The target is the CRISPR type III-B/RAMP module-associated protein Cmr5 from Paenibacillaceae.

Target sequence, whose residues carry no prefix: MISSEKRYAQAAYSSMTDGFDPKDAAVFGTICHQFPSMVRLNGLRLTAIFYDAKASASDSSVRSKAYSRYCKYMEQALELQGVRLSEFVNSPACDSIRYRLLSRQALAASIWFKRYAEAILKVDAEAQEVDA

Starting antibody Fv, with heavy (H:) and light (L:) chains each numbered sequentially: VH: EVQLQESGPSLVKPSQTLSLTCSVTGDITRRDYWSWIRKFPGNKLEYMGYIDFDGDTNYHPSLKSRISITRDTSKNQHYLQLSSVTTEDTATYYCANRSGTYWGEGTLVTVSA VL: DIVLTQSPATLSVTPGDSVSLSCRASQSVSGLLHWYQQKSHESPRLLIKYALELLSGIPSRFSGSGSGTDFTLSINSVETEDFGMYFCQQVSKWPLTFGGGTKLEIK

A model of the two together, with the target as the first chain:
Amino acid sequence: MISSEKRYAQAAYSSMTDGFDPKDAAVFGTICHQFPSMVRLNGLRLTAIFYDAKASASDSSVRSKAYSRYCKYMEQALELQGVRLSEFVNSPACDSIRYRLLSRQALAASIWFKRYAEAILKVDAEAQEVDA
Amino acid sequence: EVQLQESGPSLVKPSQTLSLTCSVTGDITRRDYWSWIRKFPGNKLEYMGYIDFDGDTNYHPSLKSRISITRDTSKNQHYLQLSSVTTEDTATYYCANRSGTYWGEGTLVTVSA
Amino acid sequence: DIVLTQSPATLSVTPGDSVSLSCRASQSVSGLLHWYQQKSHESPRLLIKYALELLSGIPSRFSGSGSGTDFTLSINSVETEDFGMYFCQQVSKWPLTFGGGTKLEIK
Repeated sequence: MISSEKRYAQAAYSSMTDGFDPKDAAVFGTICHQFPSMVRLNGLRLTAIFYDAKASASDSSVRSKAYSRYCKYMEQALELQGVRLSEFVNSPACDSIRYRLLSRQALAASIWFKRYAEAILKVDAEAQEVDA
Repeated sequence: EVQLQESGPSLVKPSQTLSLTCSVTGDITRRDYWSWIRKFPGNKLEYMGYIDFDGDTNYHPSLKSRISITRDTSKNQHYLQLSSVTTEDTATYYCANRSGTYWGEGTLVTVSA
Repeated sequence: DIVLTQSPATLSVTPGDSVSLSCRASQSVSGLLHWYQQKSHESPRLLIKYALELLSGIPSRFSGSGSGTDFTLSINSVETEDFGMYFCQQVSKWPLTFGGGTKLEIK
């Protein structure tokens, strides 16, 4: 069993190294920076819905692939074993107490994604959000 | 609507490799994961493992040395290989999607000399 | 591994009876628990996900309750088509595991 911070770091690292296509770096790094800002502004529930909608776009674009990958590894960081974050936060299993905890965990995990986007992918916070 | 269909031999000899195919049709989403589940005589279910949309796999620890799940996205198929089978691997094998909302019909595989 | 213990193993009832099927987890699964029905010669059918959410197309006589480690599937006024096996599944921690099942049979 590992600490939450170590789990977040491992998920974030794997998202950028484990079968990662370097051509996707700019887009993936941008959505890593976008996530915590969107959670702070709109809350986790709406952010999860937005990310899942972008991930489920019918095309096979670099963007939909990048959103799919972010959702996958954020779900791993949150210990959602094959469960979609967007489905869980809208389910009756996610009451107000669980939702507040999950929101704090998602923000904490997202900081690791930002840090590694800067360190590994060389994508800085100055990148403009084009999907918002 | 998504439909899944298992195919492969129904009889396998001990020590051989069990190989099954799951064919998927319908409105397949990018985010779905594809699973193999088996049901032993006596109604015990075991979640064997899955392959995700990136091609990454996760296997039941007891099977990790013998199991391989792979896919061919151009054919919308995924595959189960289980090596070194014994009579204890006799079961009905199912493929299913991540949420468990779609299951194949199941195929009985008997391991017998 | 998280062990799911279902009780009773067999439940014999008359159509019209109301029943409750129990699933107890060896550790908390935080409501990440699903219920399946499997009739003879059929594939499992997902009835309830996340302990409480009834899937579209499943009759309203089915309901789920519970949290943490103790979960219940309830059937209000059993109908003849409800006889078969019922399994719970946890999706909280890898490996994903199923309960041993409860057989619902006609008395």

All structures and binding outcomes here are computed predictions, not measurements.

What happens when H:Y33→R in CDR-H1 is combined with H:D56→Y in CDR-H2?

Result: The pair is expected to reduce affinity. The arginine hydrogen-bonds to the Q81 backbone, while the new tyrosine lies against K72 without the aspartate's salt bridge. The bridges from H:D52 to K72 and H:R98 to E75 also disappear. Lost charge pairing may be the cost, but neither mutation is tested alone.

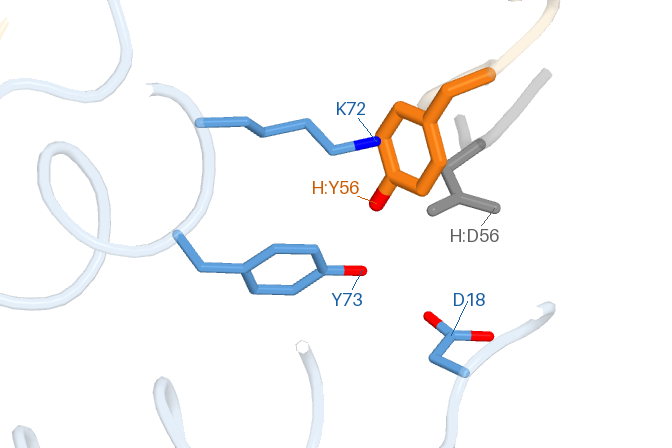
H:D56→Y near D18, K72 and Y73, with the old side chain gray, the new one orange and target residues blue. Each close-up shows one of several predicted models, with close polar atoms joined by dashes; the text goes by what most predictions agree on, which may be fewer bonds.

How does CDR-H1 respond to H:R30→P?

Result: Proline is predicted to be tolerated, with no gain, so the starting design remains the parent. Arginine's hydrogen bond to S60 gives way to glancing contact with A55 and A57, suggesting that this bond contributes little.

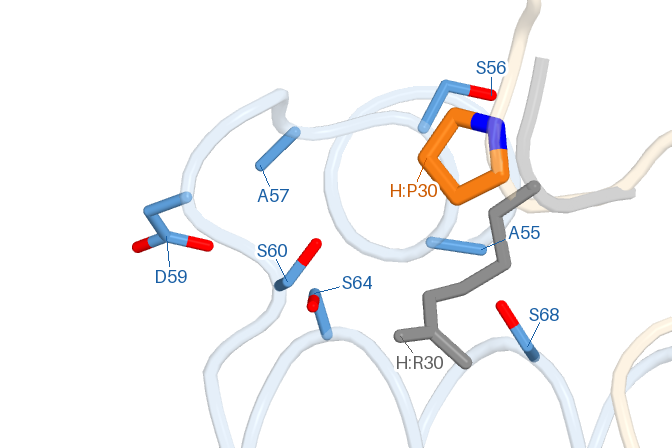
H:R30→P beside A55, S56, A57 and S60.

And what of its neighbor, with H:R31→L?

Result: The modelled interface is about as good as before, and the parent stays. Arginine forms salt bridges with D52 and E75 but sits near the positive R84. Leucine rests against D52, A55, S68 and R84, perhaps shedding attraction and repulsion in similar measure.

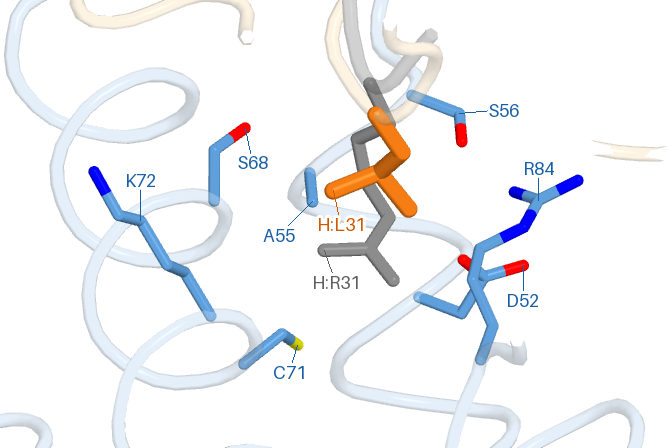
H:R31→L among D52, A55, S68 and R84.

What if H:R31→N comes together with H:G100→F in CDR-H3?

Result: This variant is more likely to bind, by the model, and becomes the parent. Asparagine gives up the salt bridges but hydrogen-bonds to R84, replacing a like-charge encounter with a polar partnership. Neither glycine nor phenylalanine at H:100 makes steady target contact. An indirect effect remains possible, so the credit belongs to the pair.

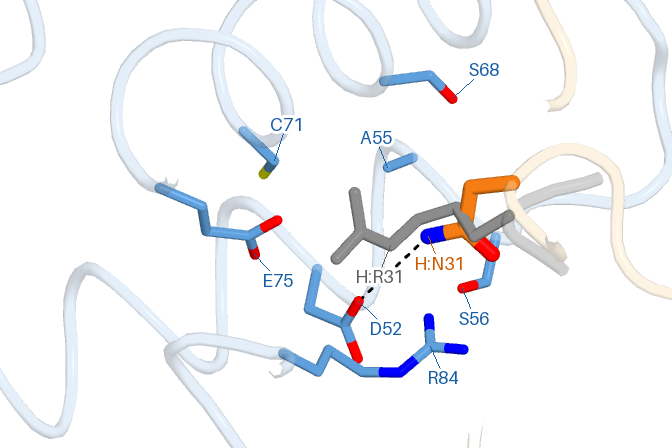
H:R31→N with D52, E75 and R84.

What does reversing a CDR-H2 charge with H:D56→R do?

Result: The reversal is computed to be unfavorable and is dropped. Arginine finds a salt bridge with D18 but abandons the one with K72. Both variants lacking this aspartate fare worse, which suggests that an acid suits the basic helix surface here.

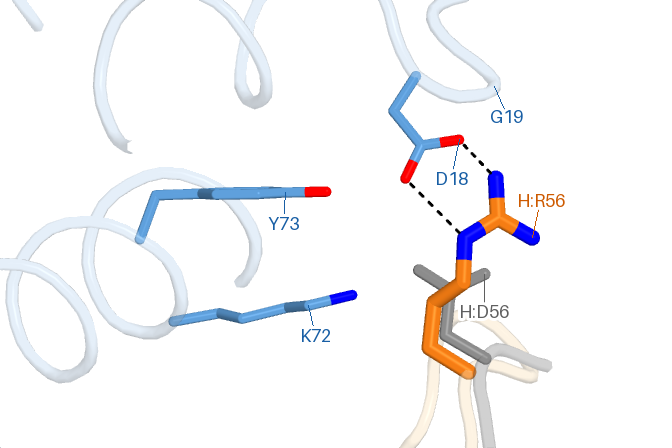
H:D56→R near D18 and K72.

Back in CDR-H1, what follows from H:T29→R?

Result: This mutation is expected to enhance affinity and joins the parent. Threonine has no lasting contact with the target, whereas the longer arginine reaches D52 to form a salt bridge. It also lies against R84, but the new pairing apparently outweighs that repulsion.

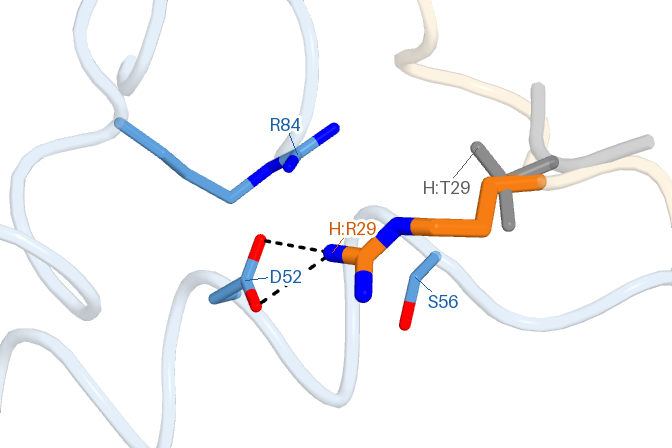
H:T29→R with D52, S56 and R84.

Turning to CDR-L1, what is the effect of L:S30→N?

Result: The change is computed to be neutral and is not kept. Both residues hydrogen-bond to the target's R98 through their backbone, so the side chain probably matters little.

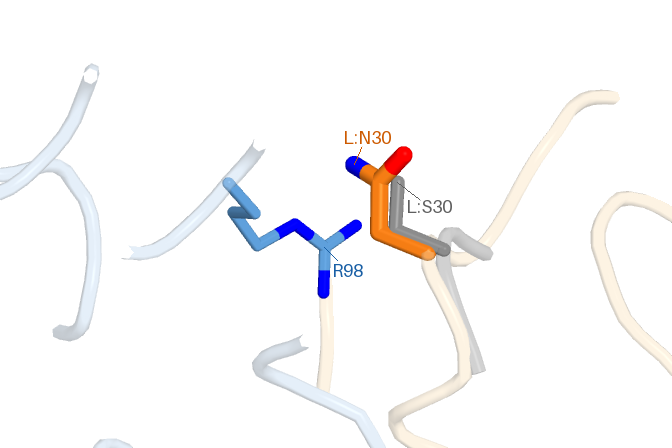
L:S30→N beside the target's R98.

Suppose the same position loses its side chain, with L:S30→G?

Result: Glycine too is predicted to be tolerated, leaving the parent unchanged. The backbone bond to R98 goes, as does contact between H:F53 and R69. Neither seems essential.

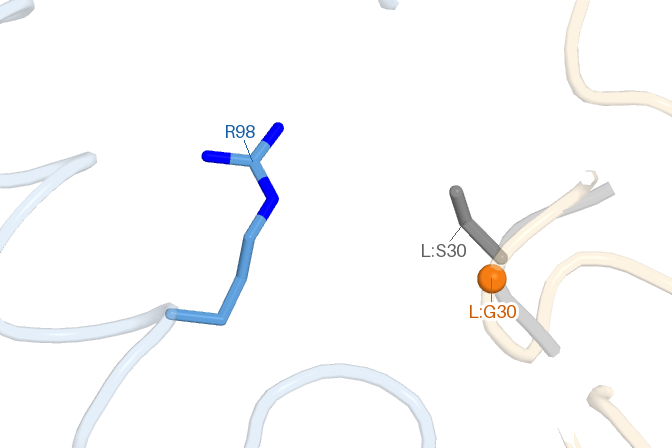
L:S30→G beside the target's R98.

What does adding a hydroxyl in CDR-H2, H:F53→Y, bring?

Result: The modelled interface deteriorates, and phenylalanine stays. Its ring lies along S68, R69 and K72. Tyrosine adds a hydrogen bond to the S68 backbone but leaves R69. Since the previous variant loses that contact harmlessly, the contacts do not fully explain the decline.

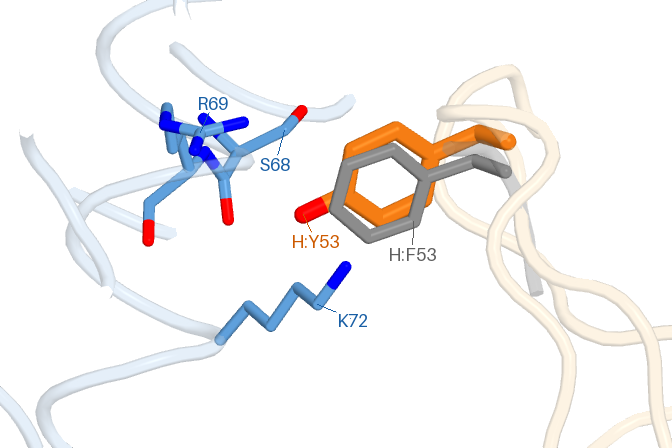
H:F53→Y against S68, R69 and K72.

In CDR-L2, how does L:Y50→R fare?

Result: It is predicted to be severely damaging and is discarded. Tyrosine covers V83, E87, S91, P92 and A93 and hydrogen-bonds to E87. Arginine touches S91 and forms a salt bridge with E87, while framework residue L:K49 loses its own bridge to that glutamate. The variant seems to sacrifice broad aromatic coverage merely to swap E87's partner.

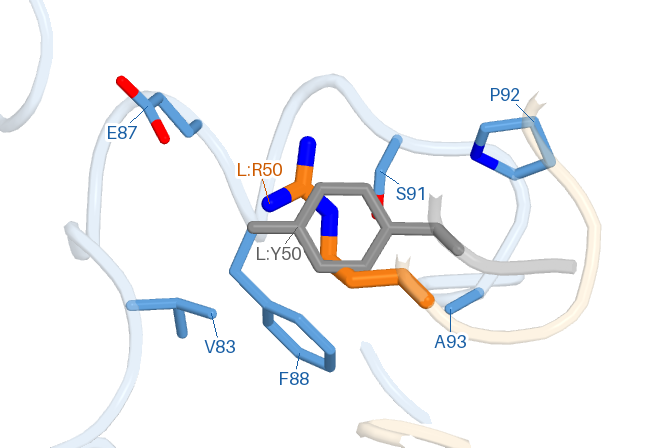
L:Y50→R with V83, E87, S91, P92 and A93.

What about a smaller ring there, L:Y50→H?

Result: By the model, this variant is less likely to bind than the parent, though the drop is milder than with arginine. Histidine retains V83, E87 and S91 but loses P92, A93 and the hydrogen bond. Tyrosine is kept, and its advantage plausibly comes from spanning the whole patch.

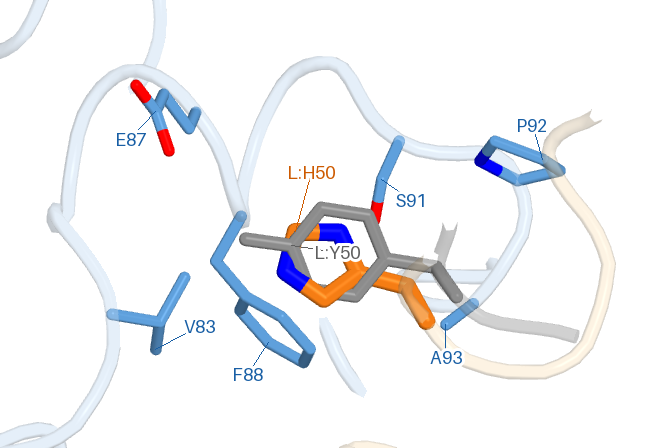
L:Y50→H with V83, E87, S91, P92 and A93.

What comes of pairing H:D52→L in CDR-H2 with H:R98→T in CDR-H3?

Result: Together they are expected to reduce affinity sharply, and neither is retained. Leucine touches K72 but cannot replace the aspartate's salt bridge. Threonine loses the bridge to E75 and only grazes R84, and H:D32 loses its bridge to R84. New hydrogen bonds to S56, S60 and E75 apparently cannot compensate, though the blame cannot be divided between the mutations.

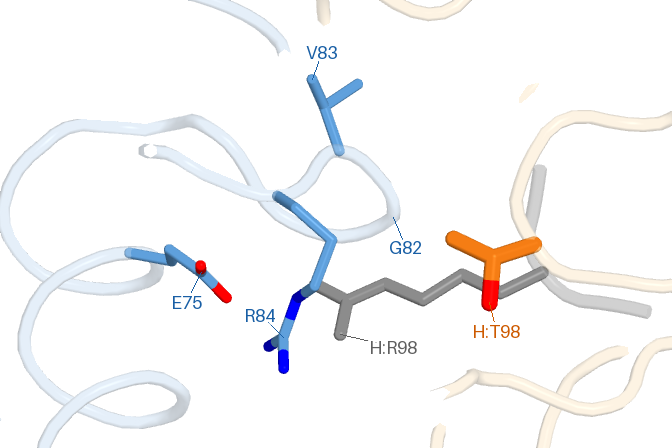
H:R98→T near E75, G82, V83 and R84.

How does CDR-L1 take L:G31→D?

Result: Aspartate is computed to be unfavorable and is set aside. Where glycine just brushes A93, it contacts F88 and forms a salt bridge with the target's R98. Elsewhere, contacts appear with E79, L80 and S91, while L:Y50 no longer rests against E87. These mostly added contacts do not explain the outcome, though stripping water from a charge beside F88 may be costly.

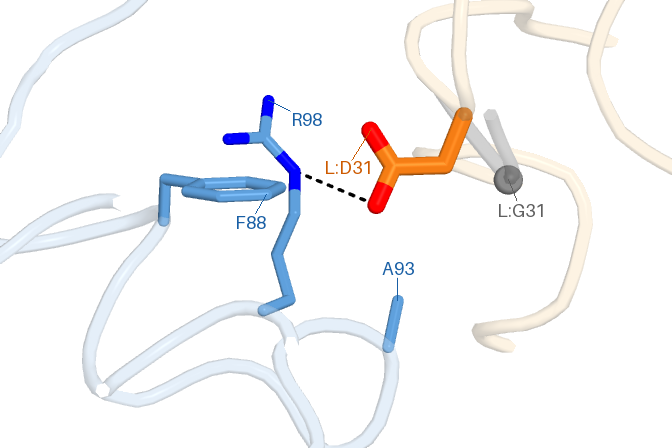
L:G31→D with F88, A93 and R98.

And L:G31→V at the same position?

Result: Valine is predicted to be advantageous and enters the parent. It nestles against F88, A93 and R98, while L:L32 gains L80 and L:L52 gains A93. In the heavy chain, H:D54 and H:D56 lose their bridges to K72, and H:D56 pairs with R69 instead. Comparing glycine, aspartate and valine suggests that this spot rewards nonpolar bulk.

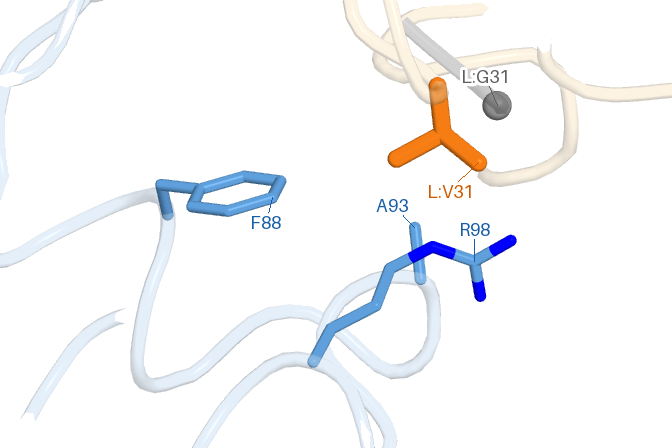
L:G31→V with F88, A93 and R98.

In CDR-L3, what does L:V91→P change?

Result: The modelled interface neither improves nor deteriorates, so valine stays. Proline preserves the backbone hydrogen bonds to Q81 and G82 and the contact with G82 and V83, although L:W94 leaves Q81. Either compact nonpolar residue seems to serve against this loop.

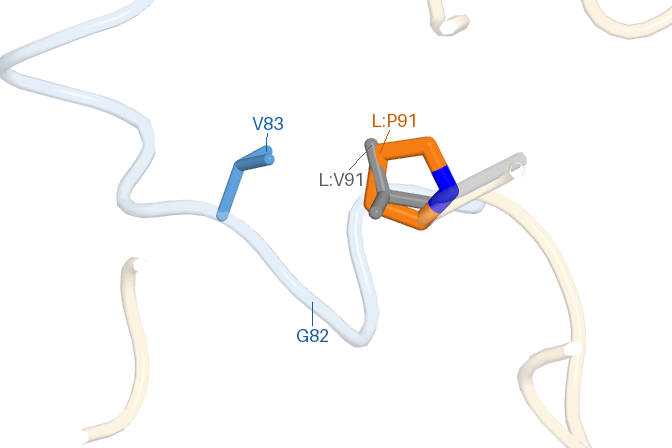
L:V91→P against G82 and V83.

The best design carries H:T29→R, H:R31→N, H:G100→F and L:G31→V. It is far more likely to bind than the starting antibody, by the model, and its interface is predicted with confidence.

Final sequence: VH: EVQLQESGPSLVKPSQTLSLTCSVTGDIRRNDYWSWIRKFPGNKLEYMGYIDFDGDTNYHPSLKSRISITRDTSKNQHYLQLSSVTTEDTATYYCANRSFTYWGEGTLVTVSA VL: DIVLTQSPATLSVTPGDSVSLSCRASQSVSVLLHWYQQKSHESPRLLIKYALELLSGIPSRFSGSGSGTDFTLSINSVETEDFGMYFCQQVSKWPLTFGGGTKLEIK

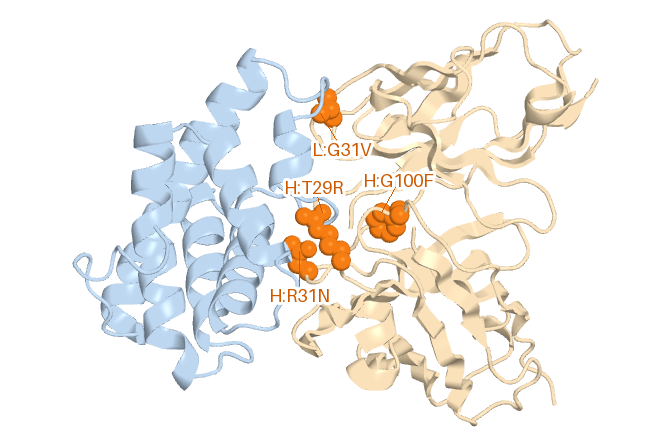
The whole final complex, with the target pale blue, the binder pale orange and side chains that differ from the start as orange spheres.

What, then, does this target want? Across the heavy chain, the predictions favor matched charges: arginine at H:29 for D52, arginine at H:98 for E75, and aspartates at H:52, H:54 and H:56 for K72 and R69, with phenylalanine at H:53 along that helix. R84 is met by H:D32 and the neutral, polar H:N31, whose benefit is seen only together with H:F100.

Across the light chain, they favor nonpolar and aromatic coverage: valine at L:31 against F88 and A93, tyrosine at L:50 over V83, F88 and S91, and valine or proline at L:91, whose backbone pairs with Q81 and G82. H:30 and L:30 appear permissive.

The predictions disfavor arginine at H:56, tyrosine at H:53, aspartate at L:31, arginine or histidine at L:50, and removing the charges at H:52 and H:98 together. A new salt bridge is not enough on its own: the one at H:29 is predicted to help where the old residue made no steady contact, whereas those that displace an existing interaction or put a charge beside F88 are not.